The target is a bacterial protein of the polyketide cyclase/dehydrase/lipid transport family. The site considered here spans a helix near its C-terminus, some neighbouring strands and several loops, and the binder is a nanobody.

Target sequence: MECYNSAVIKASAEKVFDTLKNFHDMSWSKNVVNQLDPVGDRKSDEVGAKRVLNGAFSETLKAMNPQEKSFSYSIDDGPGPLSKDNVDGYIGNVKVLPITEDNTSLVVWTCKWQRDKEGGVADFCNPIYHALLQDLKAHFST

Starting nanobody: QVQLVESGGGLVQAEGSLRLSCLVSGDTFDNYVLGWYRQAPGKQREFVARILWGGIISYADSVRGRFTISKDNSKKTLYLQMGSLQPEDTAVYYCRLDSRKAYWGQGTQVTVSS

Predicted starting complex, target first:
Amino acid sequence: MECYNSAVIKASAEKVFDTLKNFHDMSWSKNVVNQLDPVGDRKSDEVGAKRVLNGAFSETLKAMNPQEKSFSYSIDDGPGPLSKDNVDGYIGNVKVLPITEDNTSLVVWTCKWQRDKEGGVADFCNPIYHALLQDLKAHFST
Amino acid sequence: QVQLVESGGGLVQAEGSLRLSCLVSGDTFDNYVLGWYRQAPGKQREFVARILWGGIISYADSVRGRFTISKDNSKKTLYLQMGSLQPEDTAVYYCRLDSRKAYWGQGTQVTVSS
Repeated sequence: MECYNSAVIKASAEKVFDTLKNFHDMSWSKNVVNQLDPVGDRKSDEVGAKRVLNGAFSETLKAMNPQEKSFSYSIDDGPGPLSKDNVDGYIGNVKVLPITEDNTSLVVWTCKWQRDKEGGVADFCNPIYHALLQDLKAHFST
Repeated sequence: QVQLVESGGGLVQAEGSLRLSCLVSGDTFDNYVLGWYRQAPGKQREFVARILWGGIISYADSVRGRFTISKDNSKKTLYLQMGSLQPEDTAVYYCRLDSRKAYWGQGTQVTVSS
């Protein structure tokens, strides 16, 4: 079970990845993330770093691969369909692919999970990822 | 304790309009994800519209452009303005609140005659 969201961002893959990989700084997402609380002692780019978004999404950085411009995180608990009582094994992944023709980027934001008791995880998450990608676009607009 | 009470359903002719309301009782309205679902006879309950914290709104493709979700935080009320109604919109409409668990209202019947 999985979801896929993507957008073209008018900036180099390096600049876009540098923005996205900062796990404790989502200031680029003005319309989706209104609160981010770092948890624990790990640095923003260290595997095991934790964050709470909007007081409701508890997330842990699971992998950081700078050479591939990708990282993965878990949602350990969240609202509604993302409750730990409903969904199991939720992993989000962000990958930034260069578009070499004009030095822009394709950002690919995927998610997968093992179990969804009530259904509706994809329907809940897809609008959020869409809004995150729109915020990212706006952040890099001239 | 959260409770959801829908109102505003009824019988309407095709191309008509209805406004559904969902009164939310409980501690916090602003921190929840709120939405509308519907269930037509013989079909599974399906997503209609959702408003998230931060005001992010999404719609099912079948209602986009015809339905508008909104909320009034002071009245703790979620709304669904339904326009250009078609017989295929006939269903029981449910308000849903998502926090650490889901809360459902009792539903309100919308019937669209041709």

Residues are numbered sequentially along each chain, without an antibody numbering scheme. Every structure and every effect on binding described here is computed, and none has been measured. The starting nanobody, which has no reliable modelled position on the target, is the initial running best. Each round makes its replacements in the running best and is compared with it.

Round one gives the nanobody arginine in place of both Ile56 and Asp98, and leucine in place of Ser99, and is predicted to bind worse. CDR2 and CDR3 become more positively charged, but the design still finds no dependable pose, so contacts cannot explain the decline.

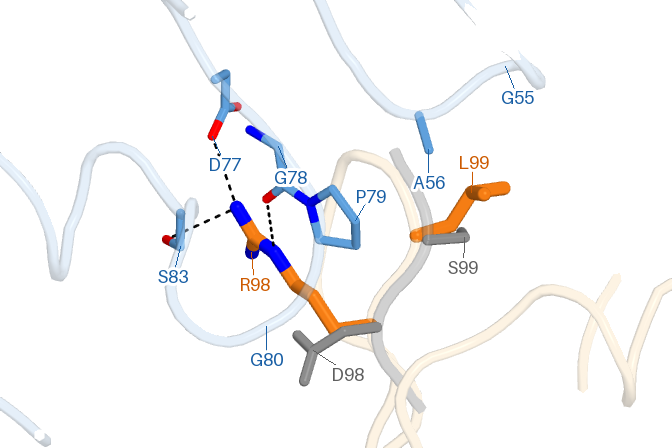
Arginine in place of Asp98 and leucine in place of Ser99 near target Gly78, Pro79 and Gly80, with the old binder laid onto the new pose; old side chains are gray, new ones orange and target residues blue. Each close-up shows one of several predicted models, with close polar atoms joined by dashes; the text follows the consensus of the predictions, so the two can differ.

Round two, with asparagine in place of Asp98 and histidine in place of Arg100, is predicted to bind worse. These replacements largely neutralize two opposite charges in the binder's CDR3, and its placement remains uncertain.

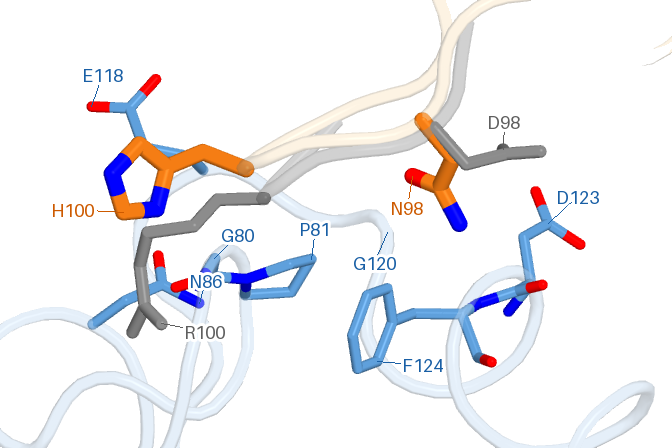
Asparagine in place of Asp98 and histidine in place of Arg100 near target Glu118, Asp123 and Phe124, with the old binder laid onto the new pose.

In round three, CDR2 takes lysine in place of Arg50, glutamate in place of Leu52 and tyrosine in place of Ile56. The design is predicted to bind worse. Glutamate puts a charge where there was a hydrocarbon, but without a settled pose no single replacement can be blamed.

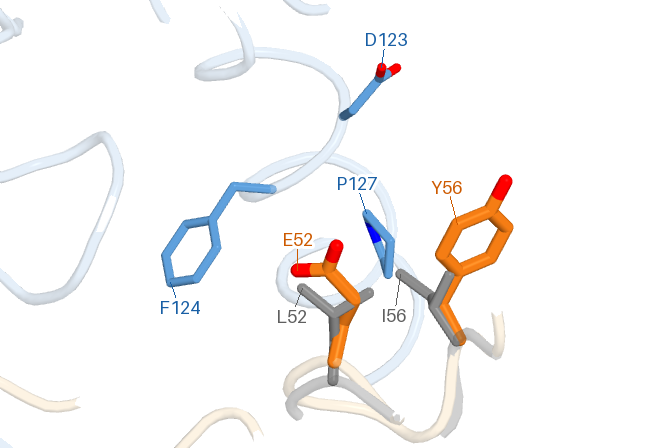
Glutamate in place of Leu52 and tyrosine in place of Ile56 near target Asp123, Phe124 and Pro127, with the old binder laid onto the new pose.

Round four combines leucine in place of the binder's Ser58 with glycine in place of Asp98, and is expected to bind worse. CDR2 gains hydrophobic bulk and CDR3 gains flexibility, yet no definite interface forms.

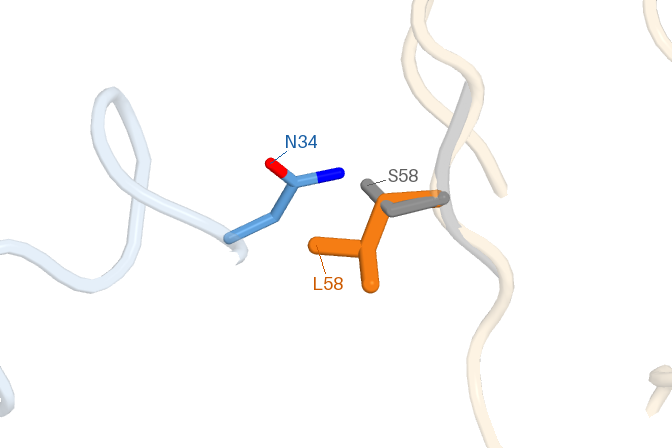
Leucine in place of binder Ser58 near target Asn34, with the old binder laid onto the new pose.

With tryptophan in place of Leu52 and histidine in place of Arg100, round five is predicted to bind about as well as the running best. The large ring in CDR2 does not fix the nanobody's position in this combination, and the pair is set aside.

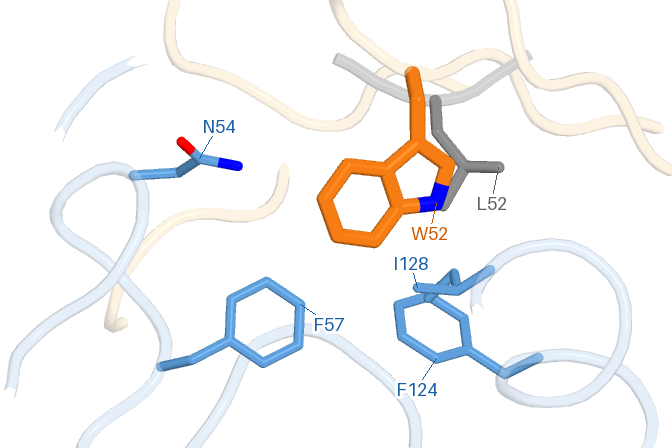
Tryptophan in place of Leu52, with target Asn54, Phe57, Phe124 and Ile128.

Round six puts asparagine in place of Thr28 in CDR1 and aspartate in place of Ser58 in CDR2, and the nanobody is predicted to bind worse. Both new side chains are polar, and there are no trustworthy contacts to interpret.

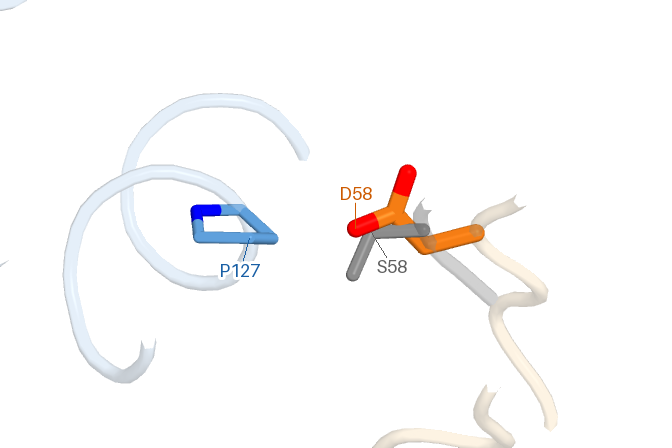
Aspartate in place of binder Ser58, with target Pro127.

Leucine in place of both Val33 and Trp53 makes up round seven, which is computed to bind worse. CDR1 gains a little bulk while CDR2 loses an aromatic ring. The pose is again unresolved, and the starting sequence remains the running best.

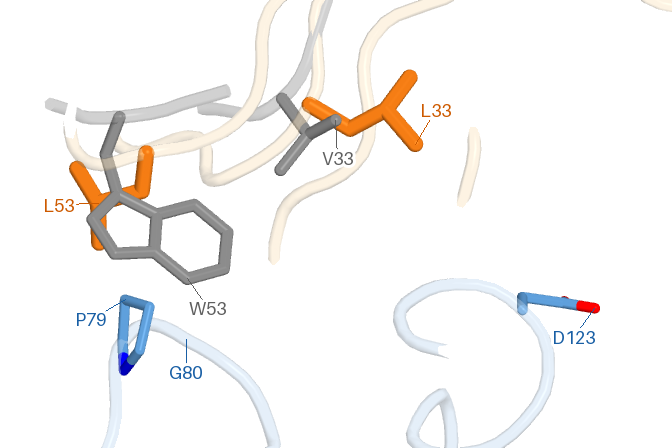
Leucine in place of Val33 and Trp53 near target Pro79, Gly80 and Asp123, with the old binder laid onto the new pose.

Round eight brings tyrosine in place of Leu52 and lysine in place of Arg100. It is predicted to bind far better and becomes the running best. A defined interface now appears, with the binder's Tyr52 lying against Phe124, Pro127 and Ile128 of the target's helix and hydrogen bonding to the backbone of Phe124. The binder's Lys100 only grazes target Gly55.

The contacts point to tyrosine as the likelier cause, although the two replacements arrive together. Its ring can cover a hydrophobic patch while its hydroxyl reaches the main chain. Leucine, glutamate and tryptophan all lack that particular geometry.

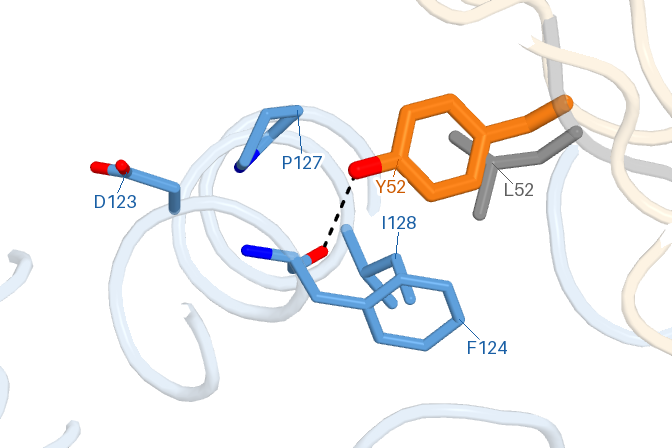
Tyrosine in place of Leu52, with target Asp123, Phe124, Pro127 and Ile128.

In round nine, arginine in place of Lys100 and serine in place of Ala102 give a design predicted to bind better, and both are carried forward. The restored arginine brushes target Gly55 much as lysine did, and the serine lightly meets target Gly80, where alanine had no lasting contact. Such faint contacts hardly explain the gain. Lysine is evidently dispensable, however, which strengthens the case for Tyr52.

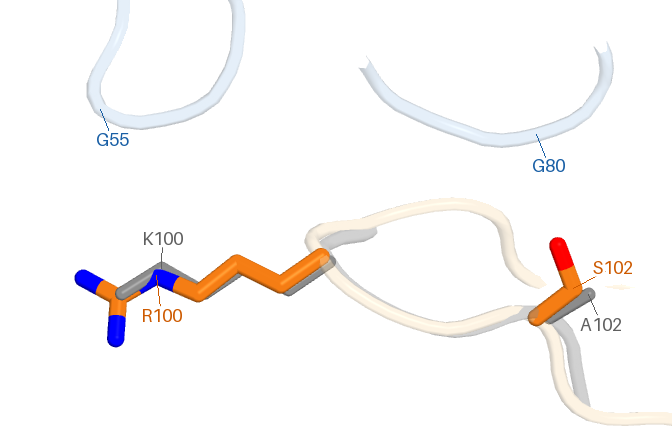
Arginine in place of Lys100 and serine in place of Ala102, with target Gly55 and Gly80.

Round ten gives the binder tyrosine in place of Asn31, leucine in place of Ser58 and threonine in place of Ser99, and is predicted to bind far worse. In CDR1, Asn31 had hydrogen bonded to target Asn34 and to the backbone of target Asn54, whereas tyrosine holds no steady contact. Leucine still rests on target Pro127, and threonine still skims target Pro79 and Gly80. The pose shifts, and the binder's Arg96 loses its salt bridge to target Glu118. The loss of these polar links plausibly accounts for the decline.

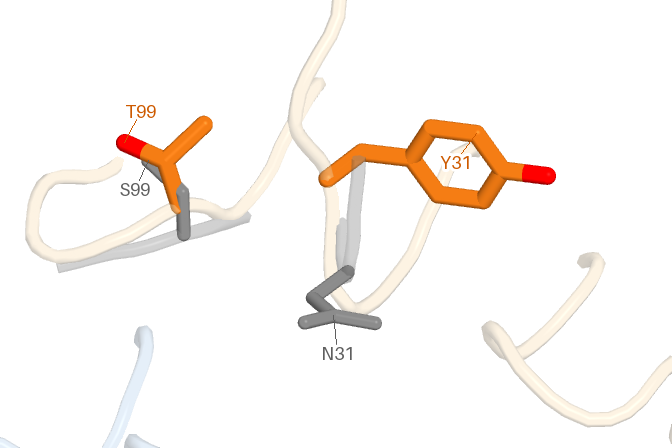
Tyrosine in place of binder Asn31 and threonine in place of Ser99, with the old binder laid onto the new pose and no target residue close enough to draw.

For round eleven, the binder has leucine in place of Ile56, tyrosine in place of Ser58 and asparagine in place of Asp98. It is expected to bind far worse. Isoleucine had touched both Pro127 and Ala131 on the target's helix, while leucine reaches only Ala131. Tyrosine keeps serine's contact with Pro127, and residue 98 slides along the target loop from Pro79 and Gly80 to Gly80 and Pro81.

In the shifted pose, the binder gains a salt bridge from Arg50 to target Asp123 and a backbone hydrogen bond from Ser99 to target Gly80, but its Asn31 loses hold of target Asn34 and Asn54. New bonds need not repay a disturbance elsewhere.

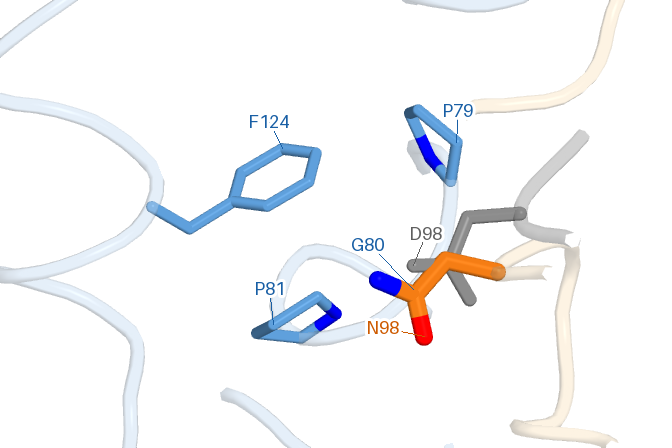
Asparagine in place of Asp98, with target Pro79, Gly80, Pro81 and Phe124.

Round twelve, with leucine in place of Arg96 and histidine in place of Ser99 in CDR3, is predicted to bind worse. Leucine cannot keep the salt bridge to target Glu118 and finds no other stable partner. Histidine does more than the barely engaged serine, resting on target Gly55 and Ala56 and hydrogen bonding to the backbone of Asn54 and Gly55. Meanwhile, the binder's Asn31 loses target Asn54, and its Trp53 loses a hydrogen bond to the backbone of target Val32. These losses appear to outweigh the additions.

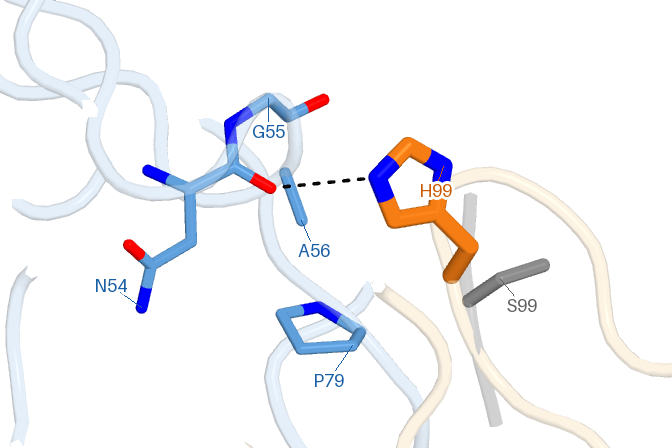
Histidine in place of Ser99, with target Asn54, Gly55, Ala56 and Pro79.

Asparagine in place of Trp53, with valine in place of both Asp98 and Ser99, leaves the round thirteen nanobody predicted to bind far worse. Besides its bond to target Val32, tryptophan had lain against target Asn54 and Phe57, a surface that the small asparagine probably cannot cover. The valines also alter the stretch facing target Pro79 and Gly80. The pose is no longer reliable, and the blame may be shared.

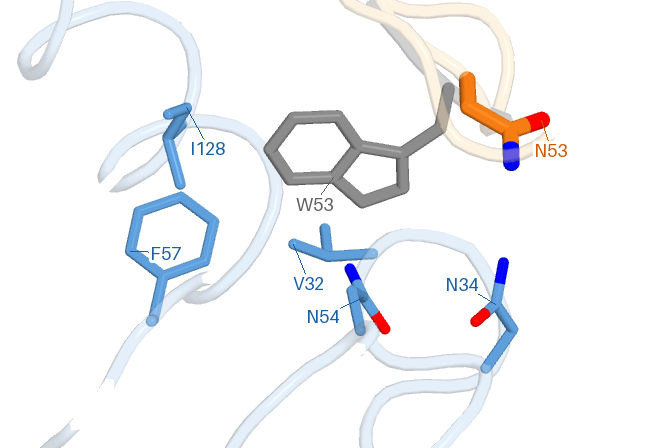
Asparagine in place of Trp53 near target Val32, Asn54 and Phe57, with the variant laid onto the earlier design's pose.

Round fourteen introduces tyrosine in place of Trp53, threonine in place of Ile57 and glutamate in place of Asp98. This design is predicted to bind better and becomes the running best. Tyrosine keeps the packing against target Asn54 and Phe57 without the bond to Val32, suggesting that the ring matters more than that bond. Threonine, like isoleucine, has no persistent target contact. Glutamate retains the negative charge and trades aspartate's closer packing for light contact with target Pro79, Gly80, Pro81 and Phe124.

Elsewhere, the binder's Tyr52 adds a hydrogen bond to the backbone of target Asp123, Arg96 settles against target Gly80, and Ser99 bonds to that glycine backbone to backbone. The binder's Asn31 lets go of target Asn54. The gain may reflect this overall reseating and cannot be assigned to one replacement.

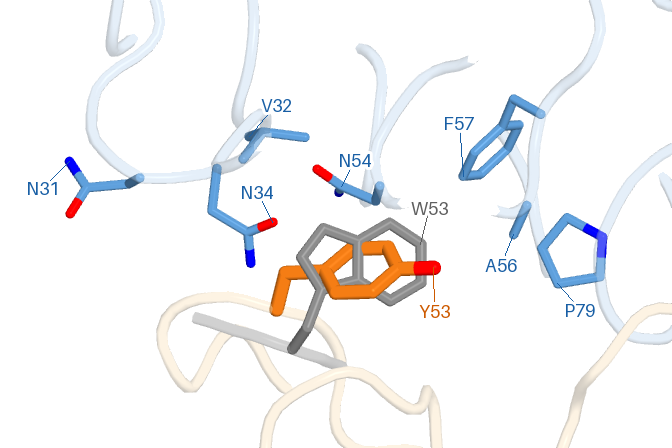
Tyrosine in place of Trp53, with target residues including Val32, Asn54 and Phe57.

In round fifteen, asparagine in place of Tyr53 and histidine in place of Arg96 yield a binder computed to bind far worse. The ring against target Asn54 and Phe57 is gone, and the shorter, mostly neutral histidine is a poor substitute in a salt bridge with target Glu118. Either could explain why the pose becomes uncertain.

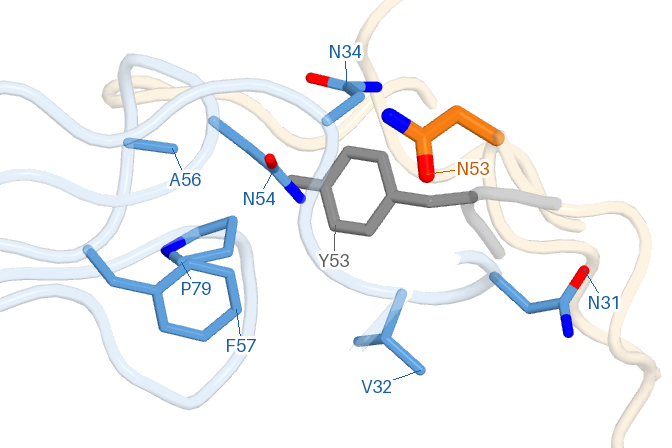
Asparagine in place of Tyr53 near target Asn54 and Phe57, with the variant laid onto the earlier design's pose.

Round sixteen pairs leucine in place of Arg50 with arginine in place of Tyr53, and is predicted to bind far worse. The binder's Arg50 had leaned on target Phe124, which the shorter leucine may not reach, and a flexible, charged chain now stands where a ring met target Phe57. No convincing pose survives.

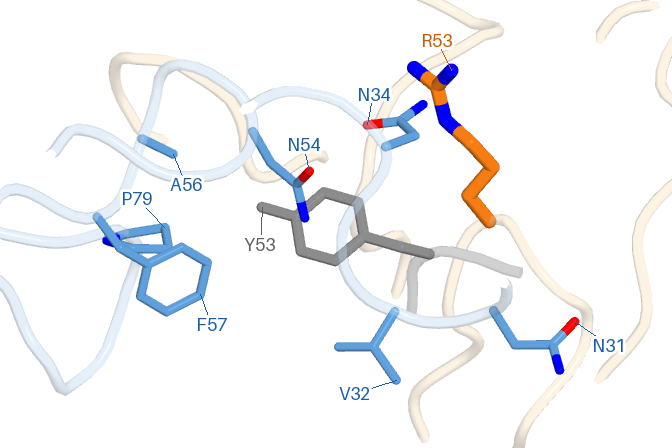
Arginine in place of Tyr53, with target residues including Asn54, Ala56 and Phe57.

The best design overall comes from round fourteen. It is predicted to bind far better than the start, with a confidently modelled interface, and differs from it by carrying Tyr52, Tyr53, Thr57, Glu98 and Ser102.

Final nanobody: QVQLVESGGGLVQAEGSLRLSCLVSGDTFDNYVLGWYRQAPGKQREFVARIYYGGITSYADSVRGRFTISKDNSKKTLYLQMGSLQPEDTAVYYCRLESRKSYWGQGTQVTVSS

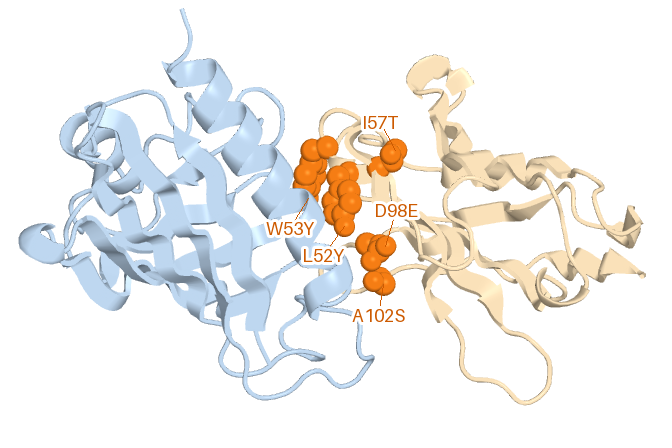
The whole final complex, with the target pale blue, the binder pale orange and the side chains that differ from the start shown as orange spheres.

The predictions favor a binder with two aromatic anchors in CDR2. Tyrosine at 52 covers target Phe124, Pro127 and Ile128 and bonds to the helix backbone, while a ring at 53, tyrosine in the best design, covers target Asn54 and Phe57. Around them, the binder's Val33 and Arg50 flank target Phe124, its Ile56 meets Ala131, and its small Ser58 meets Pro127.

In CDR3, the favored chemistry is polar: arginine at 96 for target Glu118, an acidic residue at 98, and serine at 99 with its backbone bonded to target Gly80. In the final model the binder's Arg100 also packs against target Ala56 and Asp77 and hydrogen bonds with target Ala56, Ser58 and Ser83.

The predictions disfavor designs that remove the ring at binder position 53, give up Arg50 or Arg96, neutralize position 98, or add bulk at 31, 58 or 99. Since each of those replacements is tested alongside others, they are cautions about combinations, and the cost of any one remains uncertain.